# Antibody Fv mutants against a polyhydroxyalkanoic acid system protein

Target, a polyhydroxyalkanoic acid system protein from Gammaproteobacteria: MSQQEQRVATIKISKQHNKPTEEIEELVDDLRNVLEGKYGCSCSRNGDELVIERRGVNGLVKLGDEKVDVDIKLGPMMGMFANQLKPFIEDQLDAHLNED

Starting Fv, numbered sequentially along each chain: VH: EVQLVESGGGVVQPGGSLRLSCVASGFTFSESNMNWVRQAPGKGLEWVAFVLVGGDMKYYAESVRGRFTISRDDSKNTVFLQMDSLRPEDTAIYYCAKTDPPKFFLDVMGPMDHWGQGTLVTVSS VL: QSALTQPASVSGSPGQSITISCTGTTSDVEKYDIDSWYQQHPGKAPKAIIFDVSKRLSGISNRFSGSKFGNTASLTISGLQAEDEADYYCAADTIEEAALFGGGTKVTVL

Folding the sequences together gives this model.
Amino acid sequence: MSQQEQRVATIKISKQHNKPTEEIEELVDDLRNVLEGKYGCSCSRNGDELVIERRGVNGLVKLGDEKVDVDIKLGPMMGMFANQLKPFIEDQLDAHLNED
Amino acid sequence: EVQLVESGGGVVQPGGSLRLSCVASGFTFSESNMNWVRQAPGKGLEWVAFVLVGGDMKYYAESVRGRFTISRDDSKNTVFLQMDSLRPEDTAIYYCAKTDPPKFFLDVMGPMDHWGQGTLVTVSS
Amino acid sequence: QSALTQPASVSGSPGQSITISCTGTTSDVEKYDIDSWYQQHPGKAPKAIIFDVSKRLSGISNRFSGSKFGNTASLTISGLQAEDEADYYCAADTIEEAALFGGGTKVTVL
């Protein structure tokens, strides 16, 4: 069995929430602003999914009624950035989906 | 001067194993990503495997996944390719090549900017 | 079989310009970022000549230029010389592969 070898570096985050649609749309807007503006990604919306694309980065955010799921894959040259990008995404989710 | 020298090629029967080595000099090996690329006789280039700085993250072409293992030993400036369950279609010249990683997320990705001269692997019955 | 299609051969006379195309053949499912070109003379290892679509590596003549339009990258060699006779490969990276090479183009100088 293959052990200790990753096929693709991946960021997976699941955050439970009980937020209204308006707050979820604000999360989408904030994610897009930073991912497009600061990280050079192309973001597009397909229903309840936000698709994130850049050379070496493929991401999908599923926007459920009770949770948000993030799945971002990083290609060979970008894999080293997983540890930097994951906390940023978590912070954005926390800013919108935590109670307060 | 950057140098990459492959070794370990040879003739082996189908189902056999070989271990290739590539010894590097003239640059900081521990700060470079390393590749294996192969070229079957009369054919084009095919990327085979990639190992990041640090050695923990490894990527493989589908044609070799589960059979080949890339690894690195930074103390010896060496990258390895362990090839198991060899098939006739694995017959090729195997090159090692280096790529400098981006330092920042938005940096330009560099090419395979230095290559060795290759080592021949022949898998025949 | 490569998902990056190059012509099998291109020829030109000394002093002329030639262009080698490289086109991704996939539809909406997979997207290739074709960004680099490699030159290989017979019996030699490949050598990178262009990266980031149009940037030349150090020591590469300004007769070599790269460009991209849509899903097609192009390598142009101006002022063709005998030493340009070689095989040329475009390359892209994918989310799973560090490099995906085109099938290669043999350049012949007449």
């Amino acid at each position: 069995m293959s052990q200790q070898e990753q096929r693709v570096a991946t960021i997976k985050i699941s955050k439970q929430h009980n937020k209204p649609t308006e707050e979820i749309e604000e999360l989408v807007d904030d994610l897009r602003n930073v991912l497009e503006g600061k990280y050079g990604c192309s973001c597009s919306r397909n229903g309840d999914e936000l698709v994130i694309e850049r050379r070496g980065v493929n991401g999908l955010v599923k926007l459920g009624d009770e949770k948000v799921d993030v799945d971002i894959k990083l290609g060979p040259m970008m894999g080293m950035f997983a540890n930097q990008l994951k906390p940023f995404i978590e912070d954005q989710l926390d800013a919108h989906l935590n109670e307060d | 001067e950057v140098q990459l020298v492959e070794s370990g090629g040879g003739v082996v029967q189908p189902g056999g194993s070989l271990r290739l080595s590539c010894v590097a000099s003239g640059f900081t090996f521990s700060e470079s990503n390393m590749n294996w690329v192969r070229q079957a006789p009369g054919k084009g280039l095919e990327w085979v495997a990639f190992v990041l700085v640090g050695g923990d993250m490894k990527y493989y072409a589908e044609s070799v996944r589960g059979r080949f293992t890339i690894s690195r030993d930074d103390s010896k400036n060496t990258v390895f390719l362990q090839m198991d369950s060899l098939r006739p279609e694995d017959t090729a010249i195997y090159y090692c090549a280096k790529t400098d990683p981006p330092k920042f997320f938005l940096d330009v990705m560099g090419p395979m900017d230095h290559w060795g001269q290759g080592t021949l692997v022949t898998v025949s019955s | 079989q490569s998902a990056l299609t190059q012509p099998a051969s291109v020829s030109g006379s000394p002093g002329q310009s030639i262009t080698i195309s490289c086109t991704g053949t996939t539809s909406d499912v997979e997207k290739y970022d074709i960004d680099s070109w490699y030159q290989q003379h017979p019996g030699k290892a490949p050598k990178a000549i262009i990266f980031d679509v149009s940037k030349r590596l150090s020591g590469i003549s300004n007769r070599f230029s790269g460009s991209k339009f849509g899903n097609t990258a192009s390598l142009t060699i101006s002022g063709l010389q005998a030493e340009d006779e070689a095989d040329y490969y475009c390359a892209a990276d994918t989310i799973e592969e560090a490099a995906l090479f085109g099938g290669g183009t043999k350049v012949t100088v007449l």

Nothing was measured in the laboratory, and all structures and effects on binding are model predictions.

## Contacts along the target's Lys73–Phe81 segment

The first mutant combined heavy Phe104→Gly/light Glu96→Asp. The phenylalanine, in CDR-H3, only grazed target Phe81, while the glutamate, in CDR-L3, lay against target Val8. The pair ranked better than the starting design and became the current lead. Asp96 formed a salt bridge with target Lys73, and Gly104 still grazed Phe81, although light Asp93 lost its packing against target Arg55. The new charge pairing may have helped, but neither mutation was tested alone.

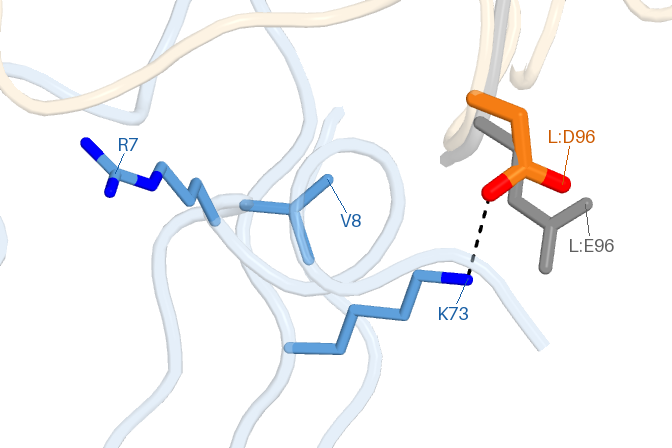
Light Glu96→Asp near target Arg7, Val8 and Lys73, with the old side chain gray, the new one orange and target residues blue. Only one of the repeated predictions is pictured each time, with dashes for its possible hydrogen bonds; the text follows the consensus of the predictions, so the two can differ.

Heavy Val53→Pro changed a CDR-H2 residue that had no lasting contact with the target. It ranked far worse than the current lead. The proline made no such contact either, so the contacts did not explain the result. Proline restricts the backbone and lacks an amide hydrogen, which may have disturbed the loop.

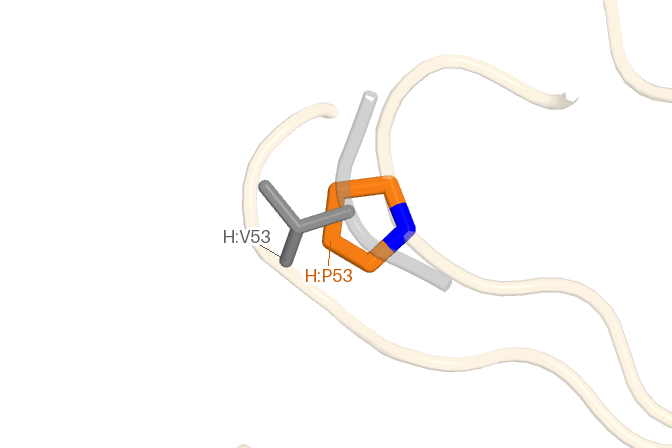
Heavy Val53→Pro, with no target residue near enough to draw.

Next door, heavy Leu52→Ile replaced a side chain resting on target Gly79 and Met80. The ranking was essentially unchanged, and the lead kept leucine. Isoleucine held on to Met80 but lost Gly79, suggesting that either aliphatic shape could supply the important hydrophobic contact.

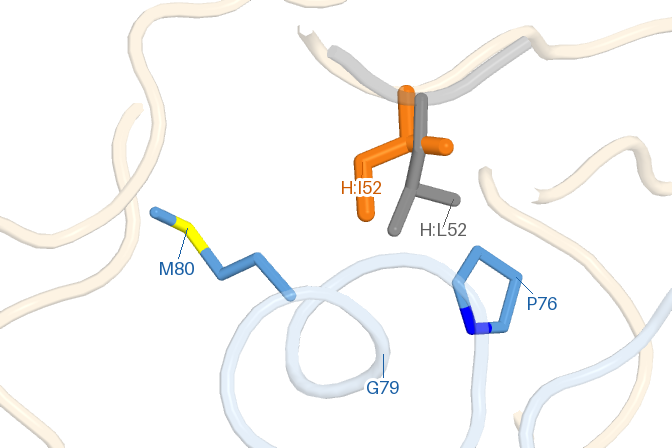
Heavy Leu52→Ile beside target Pro76, Gly79 and Met80.

Heavy Tyr59→Leu/Gly104→Arg altered both CDR-H2 and CDR-H3. Tyr59 lay against target Val8, Gly75 and Pro76 and hydrogen-bonded to the backbone of Ala9, Leu74 and Gly75, whereas Gly104 skimmed target Phe81. This mutant ranked far worse and could not be placed reliably on the target. Leucine has neither the ring nor the hydroxyl that anchored tyrosine, a plausible cause, though the arginine may have contributed.

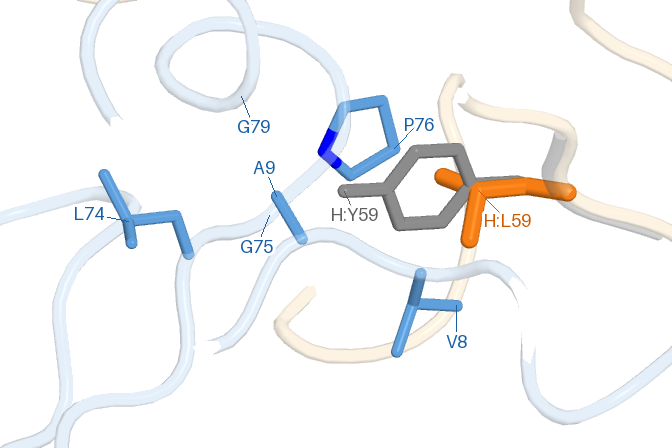
Heavy Tyr59→Leu laid onto the earlier pose, with target Val8, Ala9, Leu74, Gly75, Pro76 and Gly79.

## The loops facing target Arg54 and Arg55

Heavy Phe105→Pro/Val108→Pro introduced two prolines into CDR-H3. Phe105 contacted target Tyr39 and Phe81 and made a backbone hydrogen bond to Arg54; Val108 had no persistent target partner. The mutant ranked better, and both mutations entered the current lead. Pro105 preserved those interactions, and Pro108 stayed clear of the target. Heavy Leu106 gained contact with target Lys38, while light Ile95 lost target Gly75. The prolines may have stiffened the loop in a suitable shape, although their separate effects were unresolved.

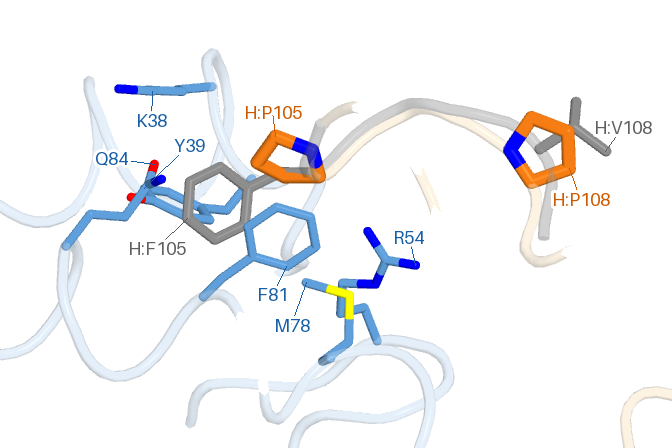
Heavy Phe105→Pro/Val108→Pro with target Lys38, Tyr39, Arg54, Met78, Phe81 and Gln84.

In light Asp33→Phe/Thr94→Glu, the CDR-L1 aspartate had lain against target Arg55 and formed a salt bridge with it. The CDR-L3 threonine had only brushed target Gly75 and Pro76. The double mutant ranked far worse, with no dependable binding geometry. Phenylalanine removed a countercharge for Arg55, and glutamate put a charge near an uncharged patch, so either could have been responsible.

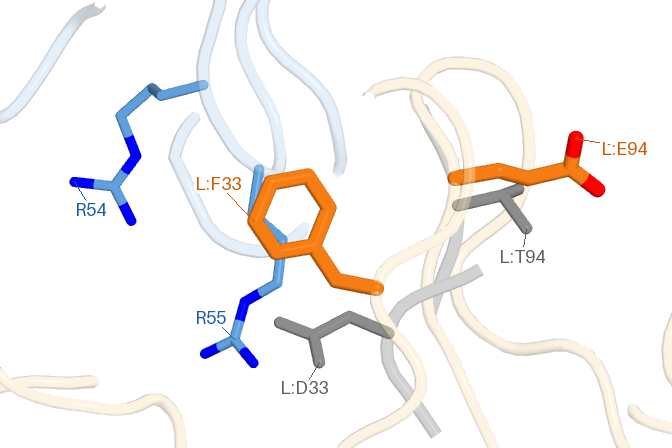
Light Asp33→Phe/Thr94→Glu with target Arg54 and Arg55.

## CDR-H2 and CDR-H3 around target Ala9 and Phe81

Heavy Met57→Gln exchanged a CDR-H2 side chain touching target Ala9 for a polar one of similar length. It ranked worse than the current lead. Glutamine hydrogen-bonded to the backbone of target Gly79 but gave up Ala9. The new bond apparently did not compensate for the lost nonpolar contact.

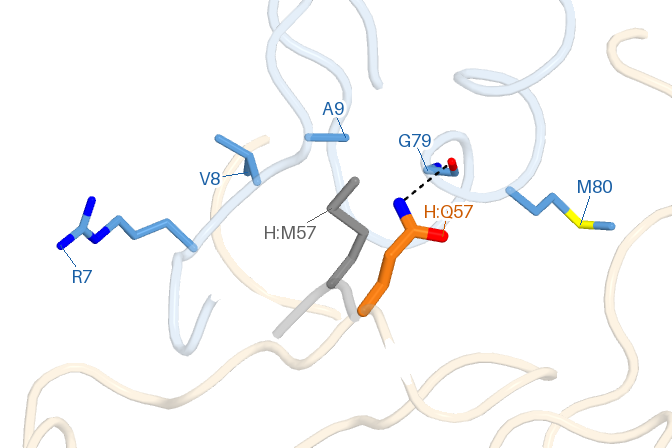
Heavy Met57→Gln near target Arg7, Val8, Ala9, Gly79 and Met80.

Heavy Pro102→Phe/Gly104→Leu enlarged two CDR-H3 residues. Pro102 sat against target Met80 and Phe81, and Gly104 lay at the edge of Phe81. The result ranked far worse. The pose shifted, and neither new side chain held a target contact. Heavy Phe50, Leu52 and Met57 lost target Pro76, Gly79 and Ala9, respectively. New contacts elsewhere, including a backbone hydrogen bond between heavy Leu106 and target Lys38, did not make up for this. The bulkier residues probably altered how the loop fitted against the target helix.

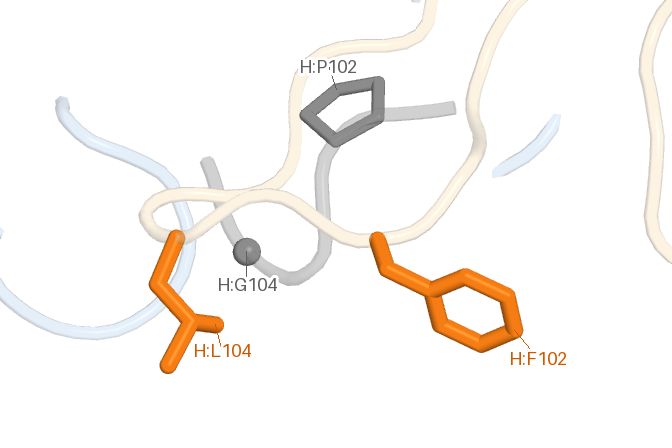
Heavy Pro102→Phe/Gly104→Leu, with the old binder laid onto the new pose and no target residue near enough to draw.

Heavy Leu106→Ile moved the branch point of a side chain that contacted target Lys38 and Tyr39. Against the current lead, it ranked far worse. Isoleucine retained only Tyr39, a modest contact change for so large an effect. Branching next to the backbone may have suited this part of CDR-H3 poorly.

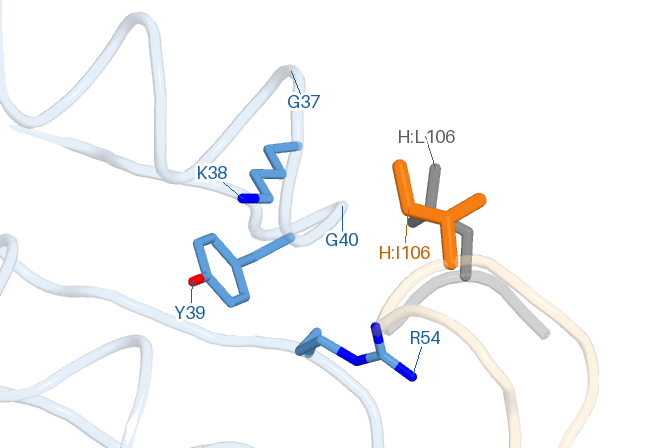
Heavy Leu106→Ile with target Gly37, Lys38, Tyr39, Gly40 and Arg54.

Heavy Pro102→Phe/Pro105→Val replaced the proline on target Met80 and Phe81 together with the proline on Tyr39 and Phe81, whose backbone bonded to Arg54. This combination also ranked far worse, and its position on the target was uncertain. Loss of loop rigidity was a possible cause. Both mutants containing Phe102 fared badly, which cast suspicion on that mutation without isolating it.

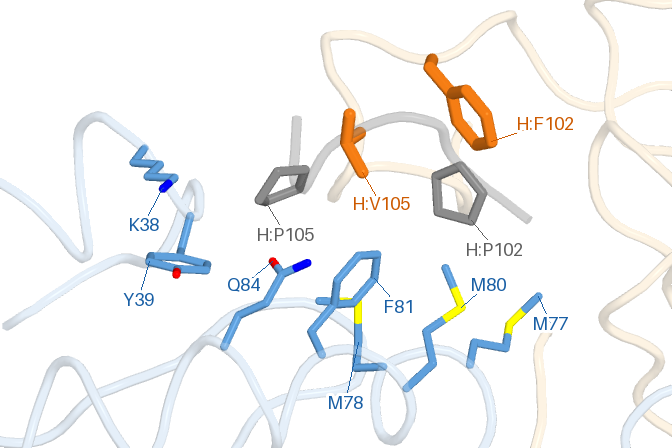
Heavy Pro102→Phe/Pro105→Val with target Lys38, Tyr39, Met77, Met78, Met80, Phe81 and Gln84.

Heavy Met57→Tyr placed an aromatic ring where methionine touched target Ala9. It ranked better and became the current lead. Tyrosine kept Ala9, extended to target Val8 and Ala82, and hydrogen-bonded to Asn83. Unlike glutamine, it added a polar interaction while broadening the nonpolar contact, which likely explained the gain.

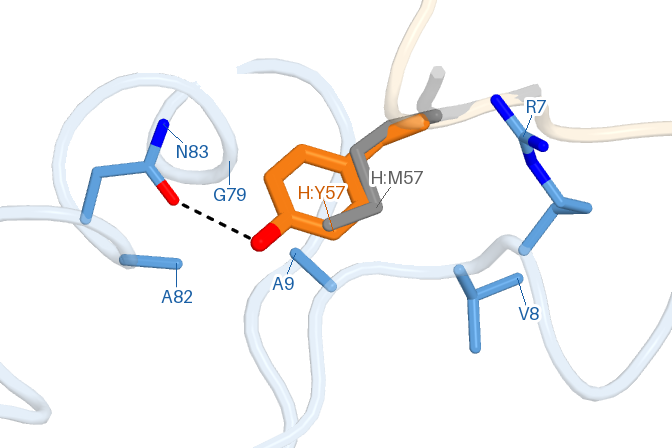
Heavy Met57→Tyr with target Arg7, Val8, Ala9, Gly79, Ala82 and Asn83.

Heavy Tyr57→Asn then put a short amide in place of the ring spanning target Val8, Ala9, Ala82 and Asn83. The mutant ranked far worse than the tyrosine lead. Asparagine only grazed target Ala9 and Gly79. Heavy Tyr59 and Arg65 gained contact with target Arg7, but the backbone bond from heavy Lys58 to Arg7 disappeared, as did the Tyr59 bond to target Gly75 and the light Ile95 contact with target Asn58. Asparagine was probably too small and polar to fill the site and support its neighbors.

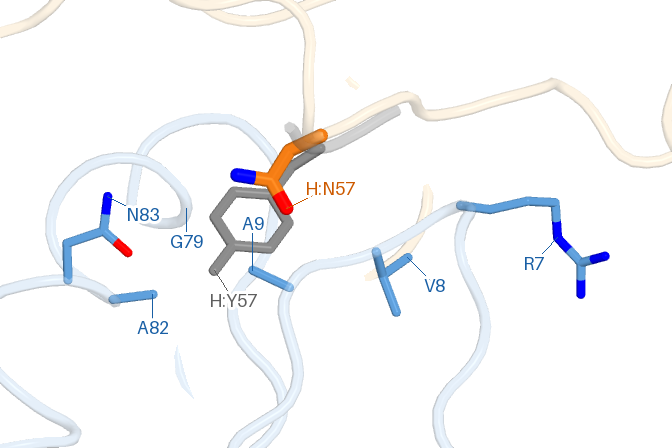
Heavy Tyr57→Asn with target Arg7, Val8, Ala9, Gly79, Ala82 and Asn83.

## The CDR-H3 tip and CDR-L3

Heavy Gly104→Asp/Leu106→Phe changed the glycine bordering target Phe81 and the leucine that, in this lead, touched only target Tyr39. It ranked about level with the current lead and was not carried forward. Asp104 remained peripheral, while Phe106 traded Tyr39 for target Lys38 and Gly40. Phenylalanine, like leucine, does not branch next to the backbone, which may explain its tolerance, though the two mutations could have offset each other.

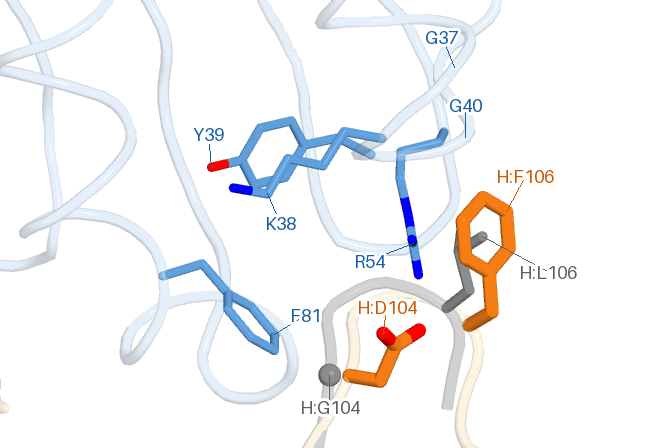
Heavy Gly104→Asp/Leu106→Phe with target Gly37, Lys38, Tyr39, Gly40, Arg54 and Phe81.

Heavy Gly104→Arg/light Asp96→Glu replaced the same glycine near target Phe81 and lengthened the aspartate paired with target Lys73. The pair ranked worse. Arg104 merely brushed Phe81, and Glu96 lost the salt bridge and only skimmed target Pro76. As in the starting design, glutamate did not pair with Lys73, suggesting that side-chain length mattered as well as charge. A cost from the arginine could not be excluded.

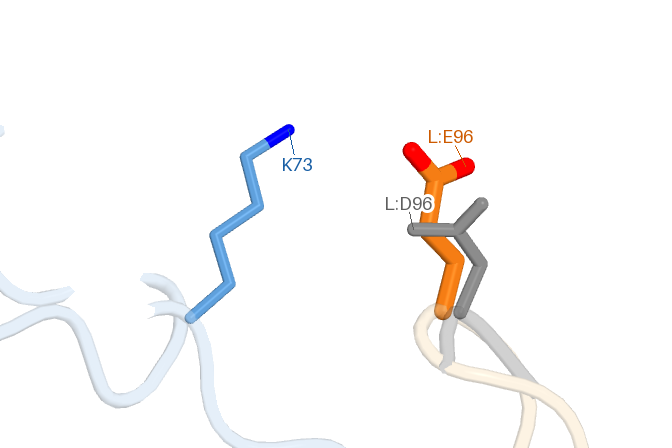
Light Asp96→Glu with target Lys73.

Heavy Pro105→Gly removed the ring that contacted target Tyr39 and Phe81, at the residue whose backbone bonded to Arg54. This single mutation ranked far worse and yielded no trustworthy pose. Phenylalanine and proline had both offered a nonpolar surface here, whereas glycine offered none and probably loosened the loop.

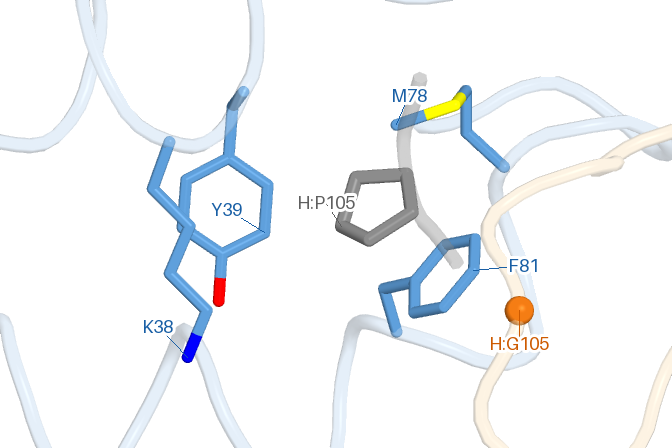
Heavy Pro105→Gly laid onto the earlier pose, with target Lys38, Tyr39, Met78 and Phe81.

## The complete interface

The best design carried heavy Met57→Tyr/Phe104→Gly/Phe105→Pro/Val108→Pro and light Glu96→Asp. It ranked far better than the starting design, and its interface was predicted with confidence.

Final Fv: VH: EVQLVESGGGVVQPGGSLRLSCVASGFTFSESNMNWVRQAPGKGLEWVAFVLVGGDYKYYAESVRGRFTISRDDSKNTVFLQMDSLRPEDTAIYYCAKTDPPKGPLDPMGPMDHWGQGTLVTVSS VL: QSALTQPASVSGSPGQSITISCTGTTSDVEKYDIDSWYQQHPGKAPKAIIFDVSKRLSGISNRFSGSKFGNTASLTISGLQAEDEADYYCAADTIDEAALFGGGTKVTVL

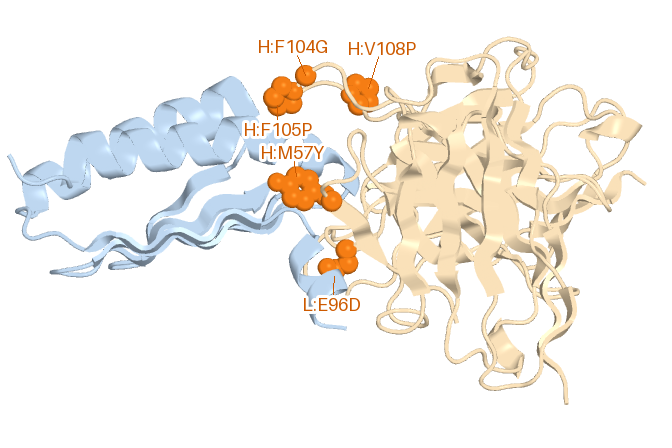
The final complex, with the target pale blue, the binder pale orange and side chains that differ from the start as orange spheres.

The predictions favored nonpolar coverage of target Pro76, Met77, Met80 and Phe81, supplied by heavy Phe50, Leu52, Pro101, Pro102, Pro105 and Met109. Near target Val8 and Ala9, they favored tyrosines at heavy 57 and 59, each combining ring contacts with hydrogen bonding. In CDR-H3, the preferred arrangement had prolines at 102, 105 and 108, glycine at 104 and leucine against target Tyr39 at 106, although several of these were tested only in pairs. On the light chain, Asp33, Asp35 and Asp93 paired with target Arg55, Asp96 paired with target Lys73, and Ile95 lay across the neighboring strands.

The clearest changes to avoid, according to the predictions, were amide side chains at heavy 57, proline at heavy 53, glycine at heavy 105 and isoleucine at heavy 106. Paired mutations also argued, less directly, against phenylalanine at heavy 102, arginine or leucine at heavy 104, and giving up heavy Tyr59 or the aspartates at light 33 and 96.